# Designing a minibinder against a DUF1993 protein

A lone tryptophan sits in a loop of the binding site on the target, a DUF1993 domain-containing protein from Myxococcia. The designs are minibinders of 68 residues. All structures and outcomes are computed, with each effect judged by comparing predicted interfaces, and nothing is measured.

Target sequence: MSSNLYDATVPIFTKHLTGANKWLDKAAAFAEAKKFDVQVLMDARLAPDQYHFIKQIQGACDQAKYTVAKLTGKEPPSHPDNERTINEVRARLKTAVDYLGTFKREEFNGAEERACKHTWMPASLRGGDYLDHFCLPNFHFHMTTAYAILRHNGVDVGKNDYIVELPFPKT

Starting binder: DFAEELLDLLDAAGLVDDSLRRLIDRVAANEDSGDDDDDDPLSDTEPMTRETLRASVENAIELSRIRQ

Structure prediction before any mutation:
Amino acid sequence: MSSNLYDATVPIFTKHLTGANKWLDKAAAFAEAKKFDVQVLMDARLAPDQYHFIKQIQGACDQAKYTVAKLTGKEPPSHPDNERTINEVRARLKTAVDYLGTFKREEFNGAEERACKHTWMPASLRGGDYLDHFCLPNFHFHMTTAYAILRHNGVDVGKNDYIVELPFPKT
Amino acid sequence: DFAEELLDLLDAAGLVDDSLRRLIDRVAANEDSGDDDDDDPLSDTEPMTRETLRASVENAIELSRIRQ
């Protein structure tokens, strides 16, 4: 089985970001059943000074975007953090997934050794280390925090909603 | 008084704790908002203004009622 950083990024980020739309469906259904505005969940924070649910989703979407752009040496598009409502969060998730869908596997050839740098970093990282030590932990930090905000407040999301599905081999 | 008002709201909802009290007191002491160090990707805390903290507290109280 050949190893390519496309396989560790595009399909995986796509799966998790698509799964978050289903969390939003559950959040909306929960808010309707409990007779409150789902906006309360969109604005919710796990701790009072942590970033709120929408910002956590924005952070995850941005992490997926920058990861694939940096690993392939591309300039990422601008996605302004201006979402305020659940439907705008759905649109942000779709924007991120659509961008991921523009990538082809061969564009990641050599990505493991590509120098990846953001302005906040004191030096570049090789692509493999950039992915393993920063991109994946940070993506899951934001996704897990968003999940936890919903779960803590009573939305019926569990581990199966987070993992989504496993890529069992074809027969 | 900003701090006193928020602490009274939180106390009425049963949500006050020492950590939250310290946060409110710290924000109340810094009337000028707008710290310019907000782009650290390893930070999970938002620079809080009085307006943002009030909104966060009101949201937390609403969520507390929903969870009951």
């Amino acid at each position: 089985m050949s190893s390519n950083l496309y396989d560790a990024t595009v399909p995986i980020f796509t799966k998790h970001l698509t799964g978050a739309n289903k969390w939003l469906d559950k959040a909306a259904a929960f808010a309707e059943a409990k007779k409150f505005d789902v906006q309360v969940l969109m604005d919710a924070r796990l701790a009072p000074d942590q970033y709120h649910f929408i910002k956590q989703i924005q952070g995850a979407c941005d992490q997926a975007k920058y990861t694939v752009a940096k690993l392939t040496g591309k300039e990422p598009p601008s996605h302004p953090d201006n979402e305020r409502t659940i439907n705008e969060v759905r649109a942000r998730l779709k924007t991120a997934v659509d961008y991921l869908g523009t990538f082809k596997r061969e564009e990641f050839n050599g990505a493991e050794e590509r120098a990846c740098k953001h302005t906040w970093m004191p030096a570049s990282l090789r692509g493999g280390d950039y992915l393993d030590h920063f991109c994946l932990p940070n993506f899951h930090f934001h996704m897990t925090t968003a999940y936890a905000i919903l779960r803590h407040n009573g939305v019926d999301v569990g581990k199966n909603d987070y993992i989504v599905e496993l890529p069992f081999p074809k027969t | 008084d900003f701090a006193e008002e928020l602490l009274d709201l939180l106390d009425a909802a049963g949500l006050v704790d020492d950590s939250l009290r310290r946060l409110i007191d710290r924000v109340a002491a810094n009337e000028d908002s707008g710290d310019d160090d907000d782009d650290d990707p390893l930070s999970d805390t938002e620079p809080m203004t009085r307006e943002t903290l009030r909104a966060s507290v009101e949201n937390a109280i609403e969520l507390s009622r929903i969870r009951q």

Substitutions are always in the binder. Each mutant is compared with the baseline, the best design so far.

## Mutant 1

Q: Leu20 touches target Pro48, Met48 touches target Asp49, and Arg67 contacts target His152 and hydrogen-bonds to Asn153. What follows from leucine 20 to methionine, methionine 48 to leucine and arginine 67 to isoleucine?

A: Predicted binding is far weaker. Met20 and Leu48 keep their partners, but Ile67 only rests against Asn153. Its inability to form a side-chain hydrogen bond may contribute.

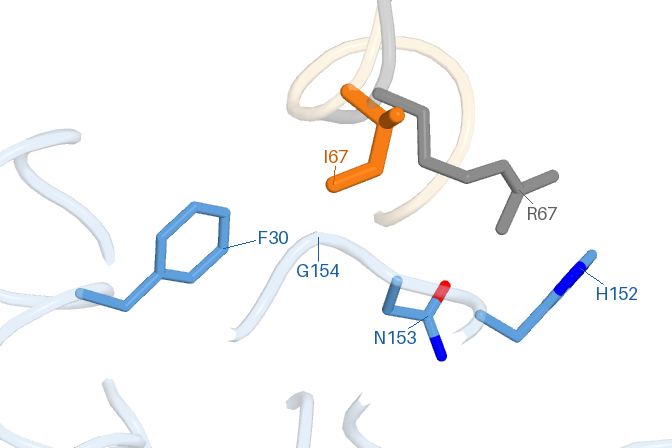
Arginine 67 to isoleucine near target His152 and Asn153, with the old side chain gray, the new one orange and the target's residues blue. Dashes in these pictures mark polar contacts in a single prediction; the discussion ignores those that don't recur across predictions.

## Mutant 2

Q: Glu46 forms a salt bridge with target Arg45, and Pro47 grazes target Tyr51. Leu63 and Ile66 cover a target patch including Phe30, Phe36, Val40 and Ala44. What about glutamate 46 to glutamine, proline 47 to arginine, leucine 63 to glutamine and isoleucine 66 to valine?

A: The mutant ranks far worse, with no reliable binding pose. Removing a charge partner and reducing nonpolar surface are both plausible causes.

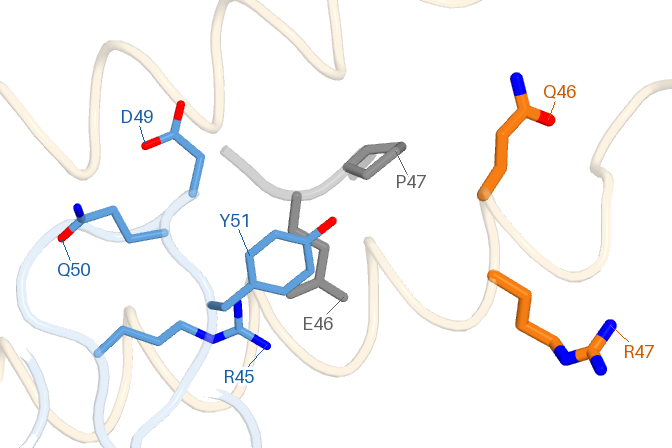
Glutamate 46 to glutamine and proline 47 to arginine, laid onto the earlier pose near target Arg45, Asp49 and Tyr51.

## Mutant 3

Q: Leu9 and Asp18 lack steady target contacts, while Ser56 hydrogen-bonds to the backbone of target Pro48. How do leucine 9 to alanine, aspartate 18 to proline and serine 56 to valine fare?

A: They are predicted to stabilize the complex and become the baseline. Val56, in helix 3, lies against target Arg45 and Pro48, and binder Ser19 also reaches Pro48. Nonpolar packing may outweigh the lost bond, although Ala9 and Pro18 could help indirectly.

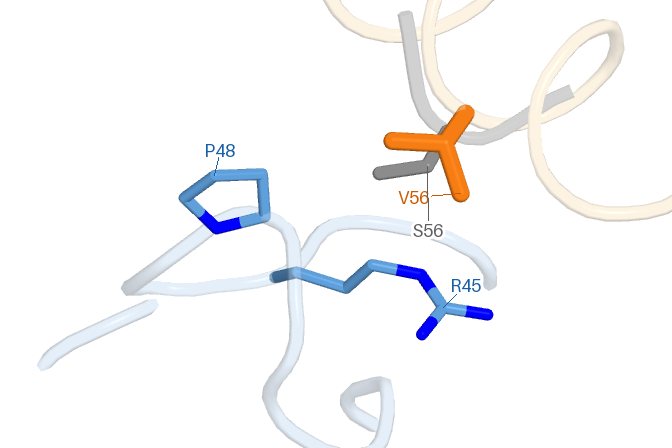
Serine 56 to valine beside target Arg45 and Pro48.

## Mutant 4

Q: Thr45 skims target Asp49 and Tyr51, and Arg65 has no steady partner. Do threonine 45 to isoleucine and arginine 65 to lysine matter?

A: The pair is predicted to be neutral and is not kept. Ile45 settles against Asp49, apparently adding little.

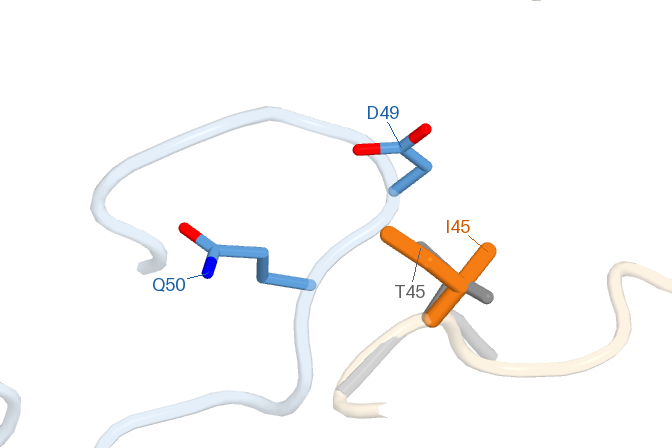
Threonine 45 to isoleucine near target Asp49 and Gln50.

## Mutant 5

Q: Neither Asp1 nor Asp35 consistently touches the target. What do aspartate 1 to serine and aspartate 35 to proline do?

A: The ranking is about the same, so the baseline stays. Both loop positions remain out of contact, which probably explains it.

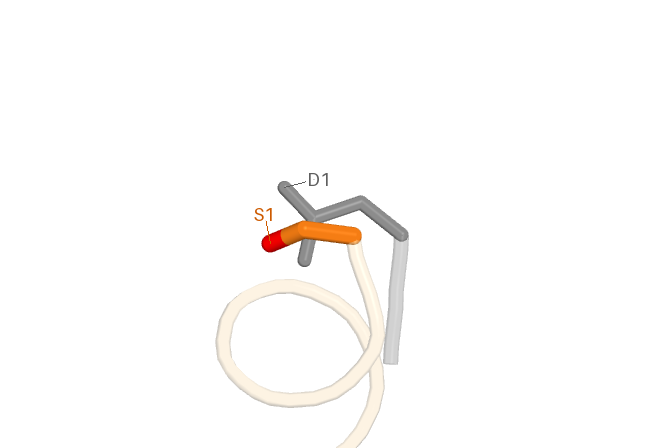
Aspartate 1 to serine, with no target residue close enough to draw.

## Mutant 6

Q: Ser19 touches target Pro48, and Leu42 touches target Phe134. What comes of serine 19 to phenylalanine and leucine 42 to methionine?

A: Predicted binding is essentially unchanged, and neither is adopted here. Phe19 spans Pro48 and Asp49 of the target, while Met42 stays on Phe134.

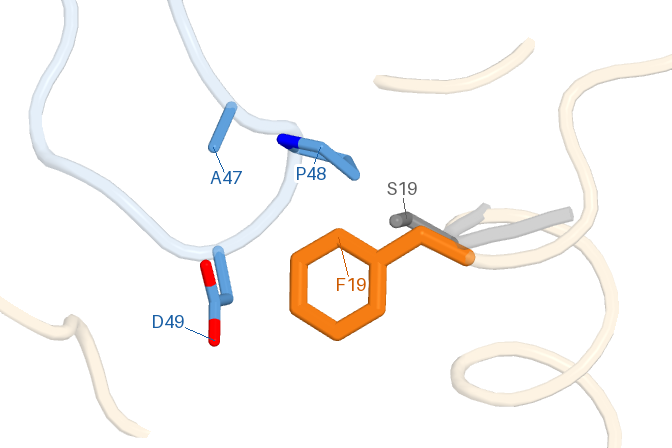
Serine 19 to phenylalanine beside target Pro48 and Asp49.

## Mutant 7

Q: Ser19, Leu42 and Thr45 sit as before, and Glu58 has no steady target contact. What if serine 19 to phenylalanine, leucine 42 to methionine and threonine 45 to isoleucine join glutamate 58 to proline?

A: This is expected to be a stronger binder, and all four carry forward. Phe19 and Ile45 repeat their earlier contacts, while Met42 now reaches target Trp120 as well as Phe134. The other three were neutral in smaller sets, so the gain may reflect their combination or an indirect effect of Pro58.

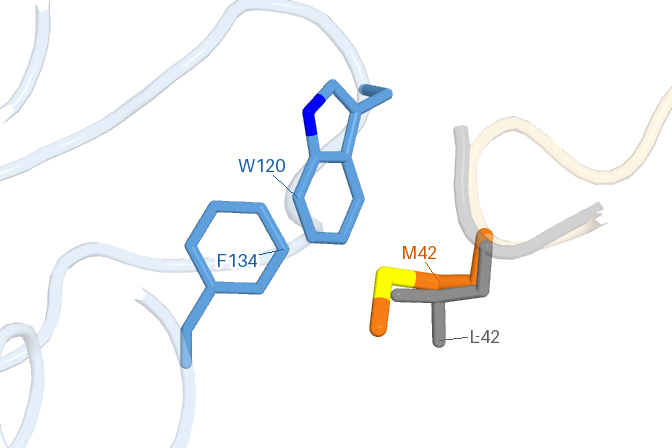
Leucine 42 to methionine beside target Trp120 and Phe134.

## Mutant 8

Q: Asp44 hydrogen-bonds to target Gln50 and Gln56 and touches Phe141. Met48 meets target Asp49, and Val56 meets target Arg45 and Pro48. What is the effect of aspartate 44 to serine, methionine 48 to isoleucine and valine 56 to lysine?

A: They are predicted to destabilize the complex greatly. Ser44 loses the hydrogen bonds, and Lys56, despite bonding to the Pro48 backbone, brings positive charge near Arg45. Either could be costly.

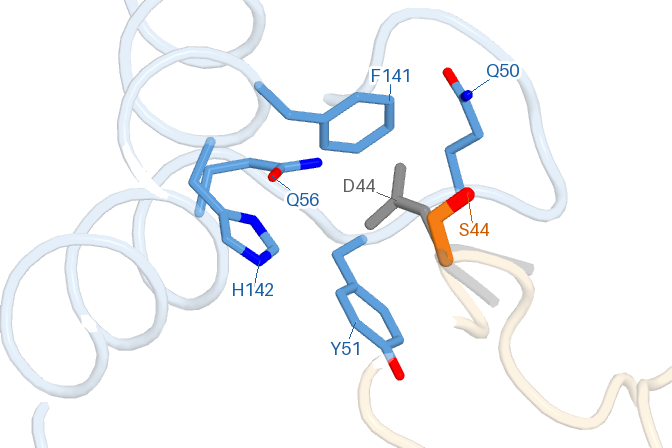
Aspartate 44 to serine near target Gln50, Gln56 and Phe141.

## Mutant 9

Q: Ile45 rests on target Asp49, Val56 on target Arg45 and Pro48, and Leu63 on target Val40 and Ala44. How do isoleucine 45 to arginine, valine 56 to glutamate and leucine 63 to isoleucine compare?

A: The mutant ranks far worse. Glu56 gains a salt bridge to target Arg45 but leaves Pro48, and the binder's new Arg45 hardly reaches Asp49. Ile63 keeps its partners. The charge pair seemingly cannot offset the other changes.

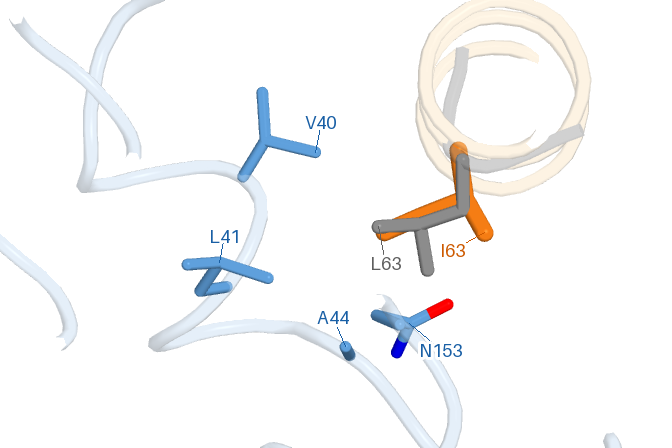
Leucine 63 to isoleucine near target Val40, Ala44 and Asn153.

## Mutant 10

Q: Ser43 brushes target Tyr51, and Asp44 bonds to target Gln50 and Gln56. What happens with serine 43 to threonine and aspartate 44 to glutamate?

A: Predicted binding is weaker. Thr43 remains peripheral, while Glu44 touches target Gln50 and Phe141 without the hydrogen bonds. The charge is preserved, so side-chain length probably matters.

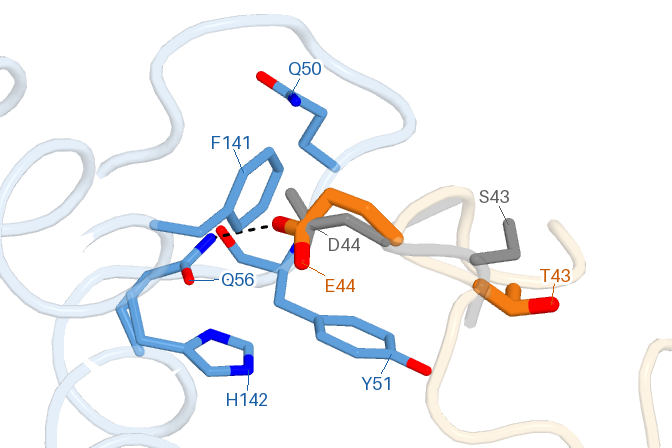
Aspartate 44 to glutamate and serine 43 to threonine near target Gln50, Tyr51 and Gln56.

## Mutant 11

Q: Phe19 and Val56 both touch target Pro48, while Glu62 and Leu63 both touch target Val40. Where do phenylalanine 19 to tyrosine, valine 56 to isoleucine, glutamate 62 to aspartate and leucine 63 to arginine lead?

A: The set is predicted to be deleterious. All four keep their partners, and Tyr19 adds a hydrogen bond to target Asp49, but binder Arg67 loses its bond to target Asn153. The charge of Arg63 may suit its nonpolar neighbours poorly.

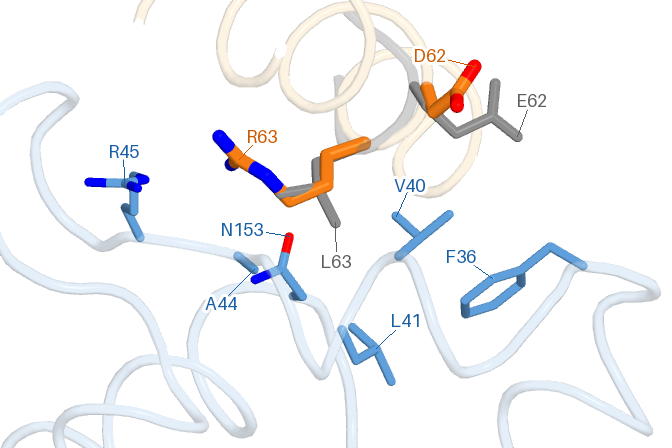
Leucine 63 to arginine and glutamate 62 to aspartate near target Val40, Ala44 and Asn153.

## Mutant 12

Q: Asp44 bonds to target Gln50 and Gln56, and Glu46 pairs with target Arg45 and the Asp49 backbone. What results from aspartate 44 to leucine and glutamate 46 to tryptophan?

A: A much weaker binder is expected. Leu44 has no steady contact, and Trp46 lies against target Gln50, Tyr51 and Phe141. Bulk appears a poor replacement for the polar bonds.

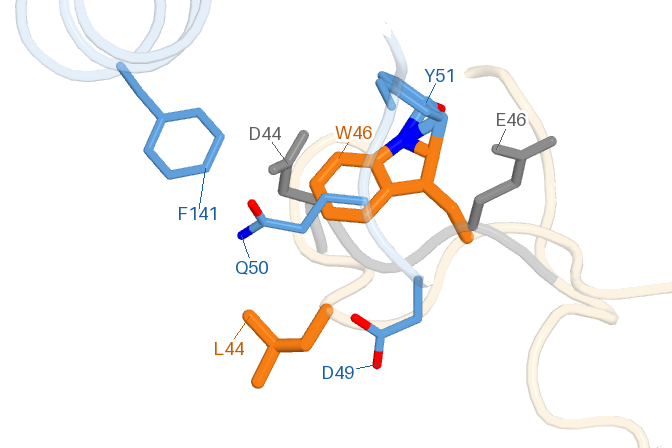
Aspartate 44 to leucine and glutamate 46 to tryptophan near target Gln50, Tyr51 and Phe141, with the old binder laid onto the new pose.

## Mutant 13

Q: Asp44 and Ile45 engage the target loop at Gln50 and Asp49, while Glu62 and Leu63 meet target Val40. What about aspartate 44 to serine, isoleucine 45 to leucine, glutamate 62 to lysine and leucine 63 to phenylalanine?

A: The mutant ranks far worse. Its pose is too uncertain for contacts to explain why.

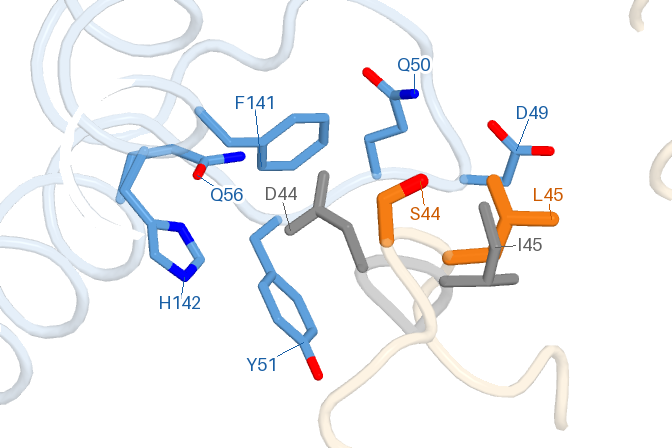
Aspartate 44 to serine and isoleucine 45 to leucine near target Asp49, Gln50 and Gln56.

## Mutant 14

Q: Asp44 and Ile45 sit as before, Arg67 bonds to target Asn153, and Gln68 grazes target Lys34. How do aspartate 44 to asparagine, isoleucine 45 to methionine, arginine 67 to serine and glutamine 68 to leucine perform?

A: Predicted binding is much weaker. Met45 stays on target Asp49, but Asn44 retains only target Phe141, and Ser67 and Leu68 lack steady contacts. Losing hydrogen bonds in separate regions is a likely cause.

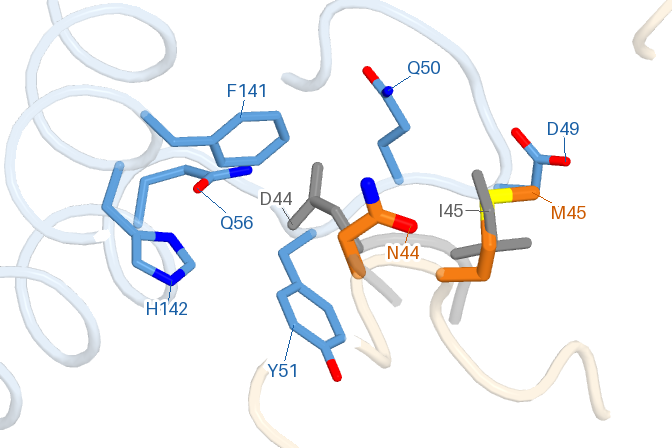
Aspartate 44 to asparagine and isoleucine 45 to methionine near target Asp49, Gln50 and Phe141.

## Mutant 15

Q: Leu20 touches target Pro48, while Asp44 and Glu46 bond to target Gln50 and Arg45, among others. What follows from leucine 20 to aspartate, aspartate 44 to phenylalanine and glutamate 46 to phenylalanine?

A: They are predicted to be strongly deleterious. Asp20 leaves Pro48, and Phe44 scarcely reaches the target. Phe46 keeps the backbone bond to target Asp49 but cannot form a salt bridge. Each loss may contribute.

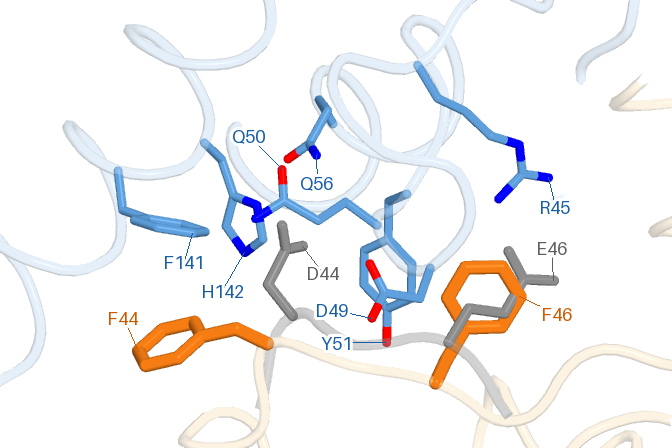
Glutamate 46 to phenylalanine and aspartate 44 to phenylalanine near target Arg45, Asp49 and Gln50.

## Mutant 16

Q: Loop residues Ser33 and Asp38 have no steady target partners. What do serine 33 to threonine and aspartate 38 to proline do?

A: The mutant ranks better, and both are kept. Pro38 only grazes target Tyr51, binder Pro41 regains target Phe134, and binder Asp44 loses its bond to target Gln56. The contacts give no clear explanation, though proline may stiffen the loop.

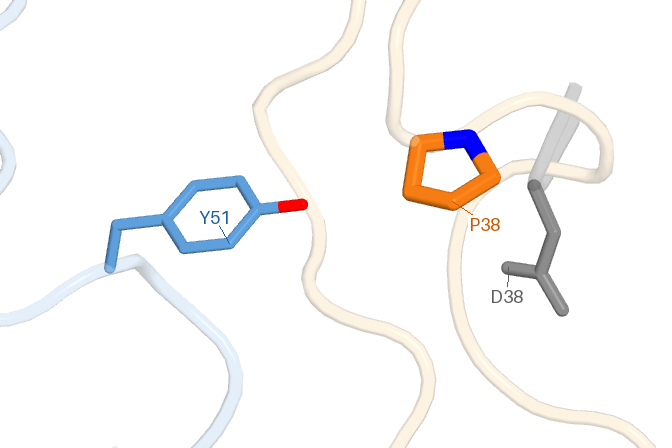
Aspartate 38 to proline near target Tyr51, with the old binder laid onto the new pose.

## What the target wants

The best design combines mutants 3, 7 and 16. It ranks far better than the start, with a confidently predicted interface.

Final binder: DFAEELLDALDAAGLVDPFLRRLIDRVAANEDTGDDDPDDPMSDIEPMTRETLRAVVPNAIELSRIRQ

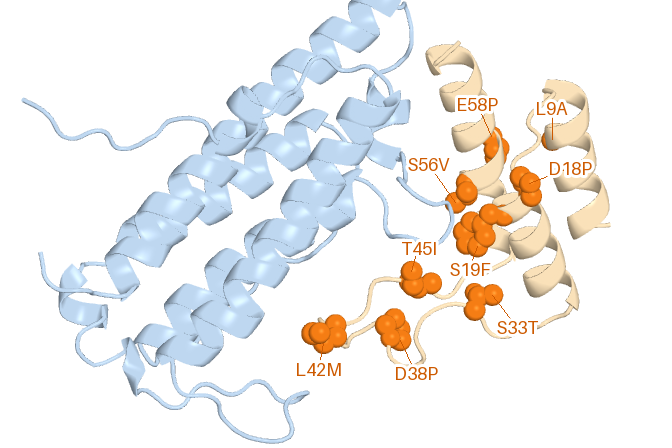
The whole final complex, with the target pale blue, the binder pale orange and side chains that differ from the start as orange spheres.

Every mutant carries several substitutions, so these preferences are inferences. The predictions favor acidic residues in the binder's loop: Asp44 bonding to target Gln50, and Glu46 pairing with target Arg45. Every mutant replacing either ranks worse. They also favor Arg67, which bonds to target Asn153.

Elsewhere, they favor nonpolar side chains. Phe19, Leu20, Leu23 and Val56 surround target Pro48, while Pro41 and Met42 cover target Trp120 and Phe134. Leu63 meets target Val40 and Ala44, and Ile66 meets target Phe30 and Phe36.

The predictions argue against charge at binder positions 20, 56 and 63, and against trading the loop's acids for bulky hydrophobic residues.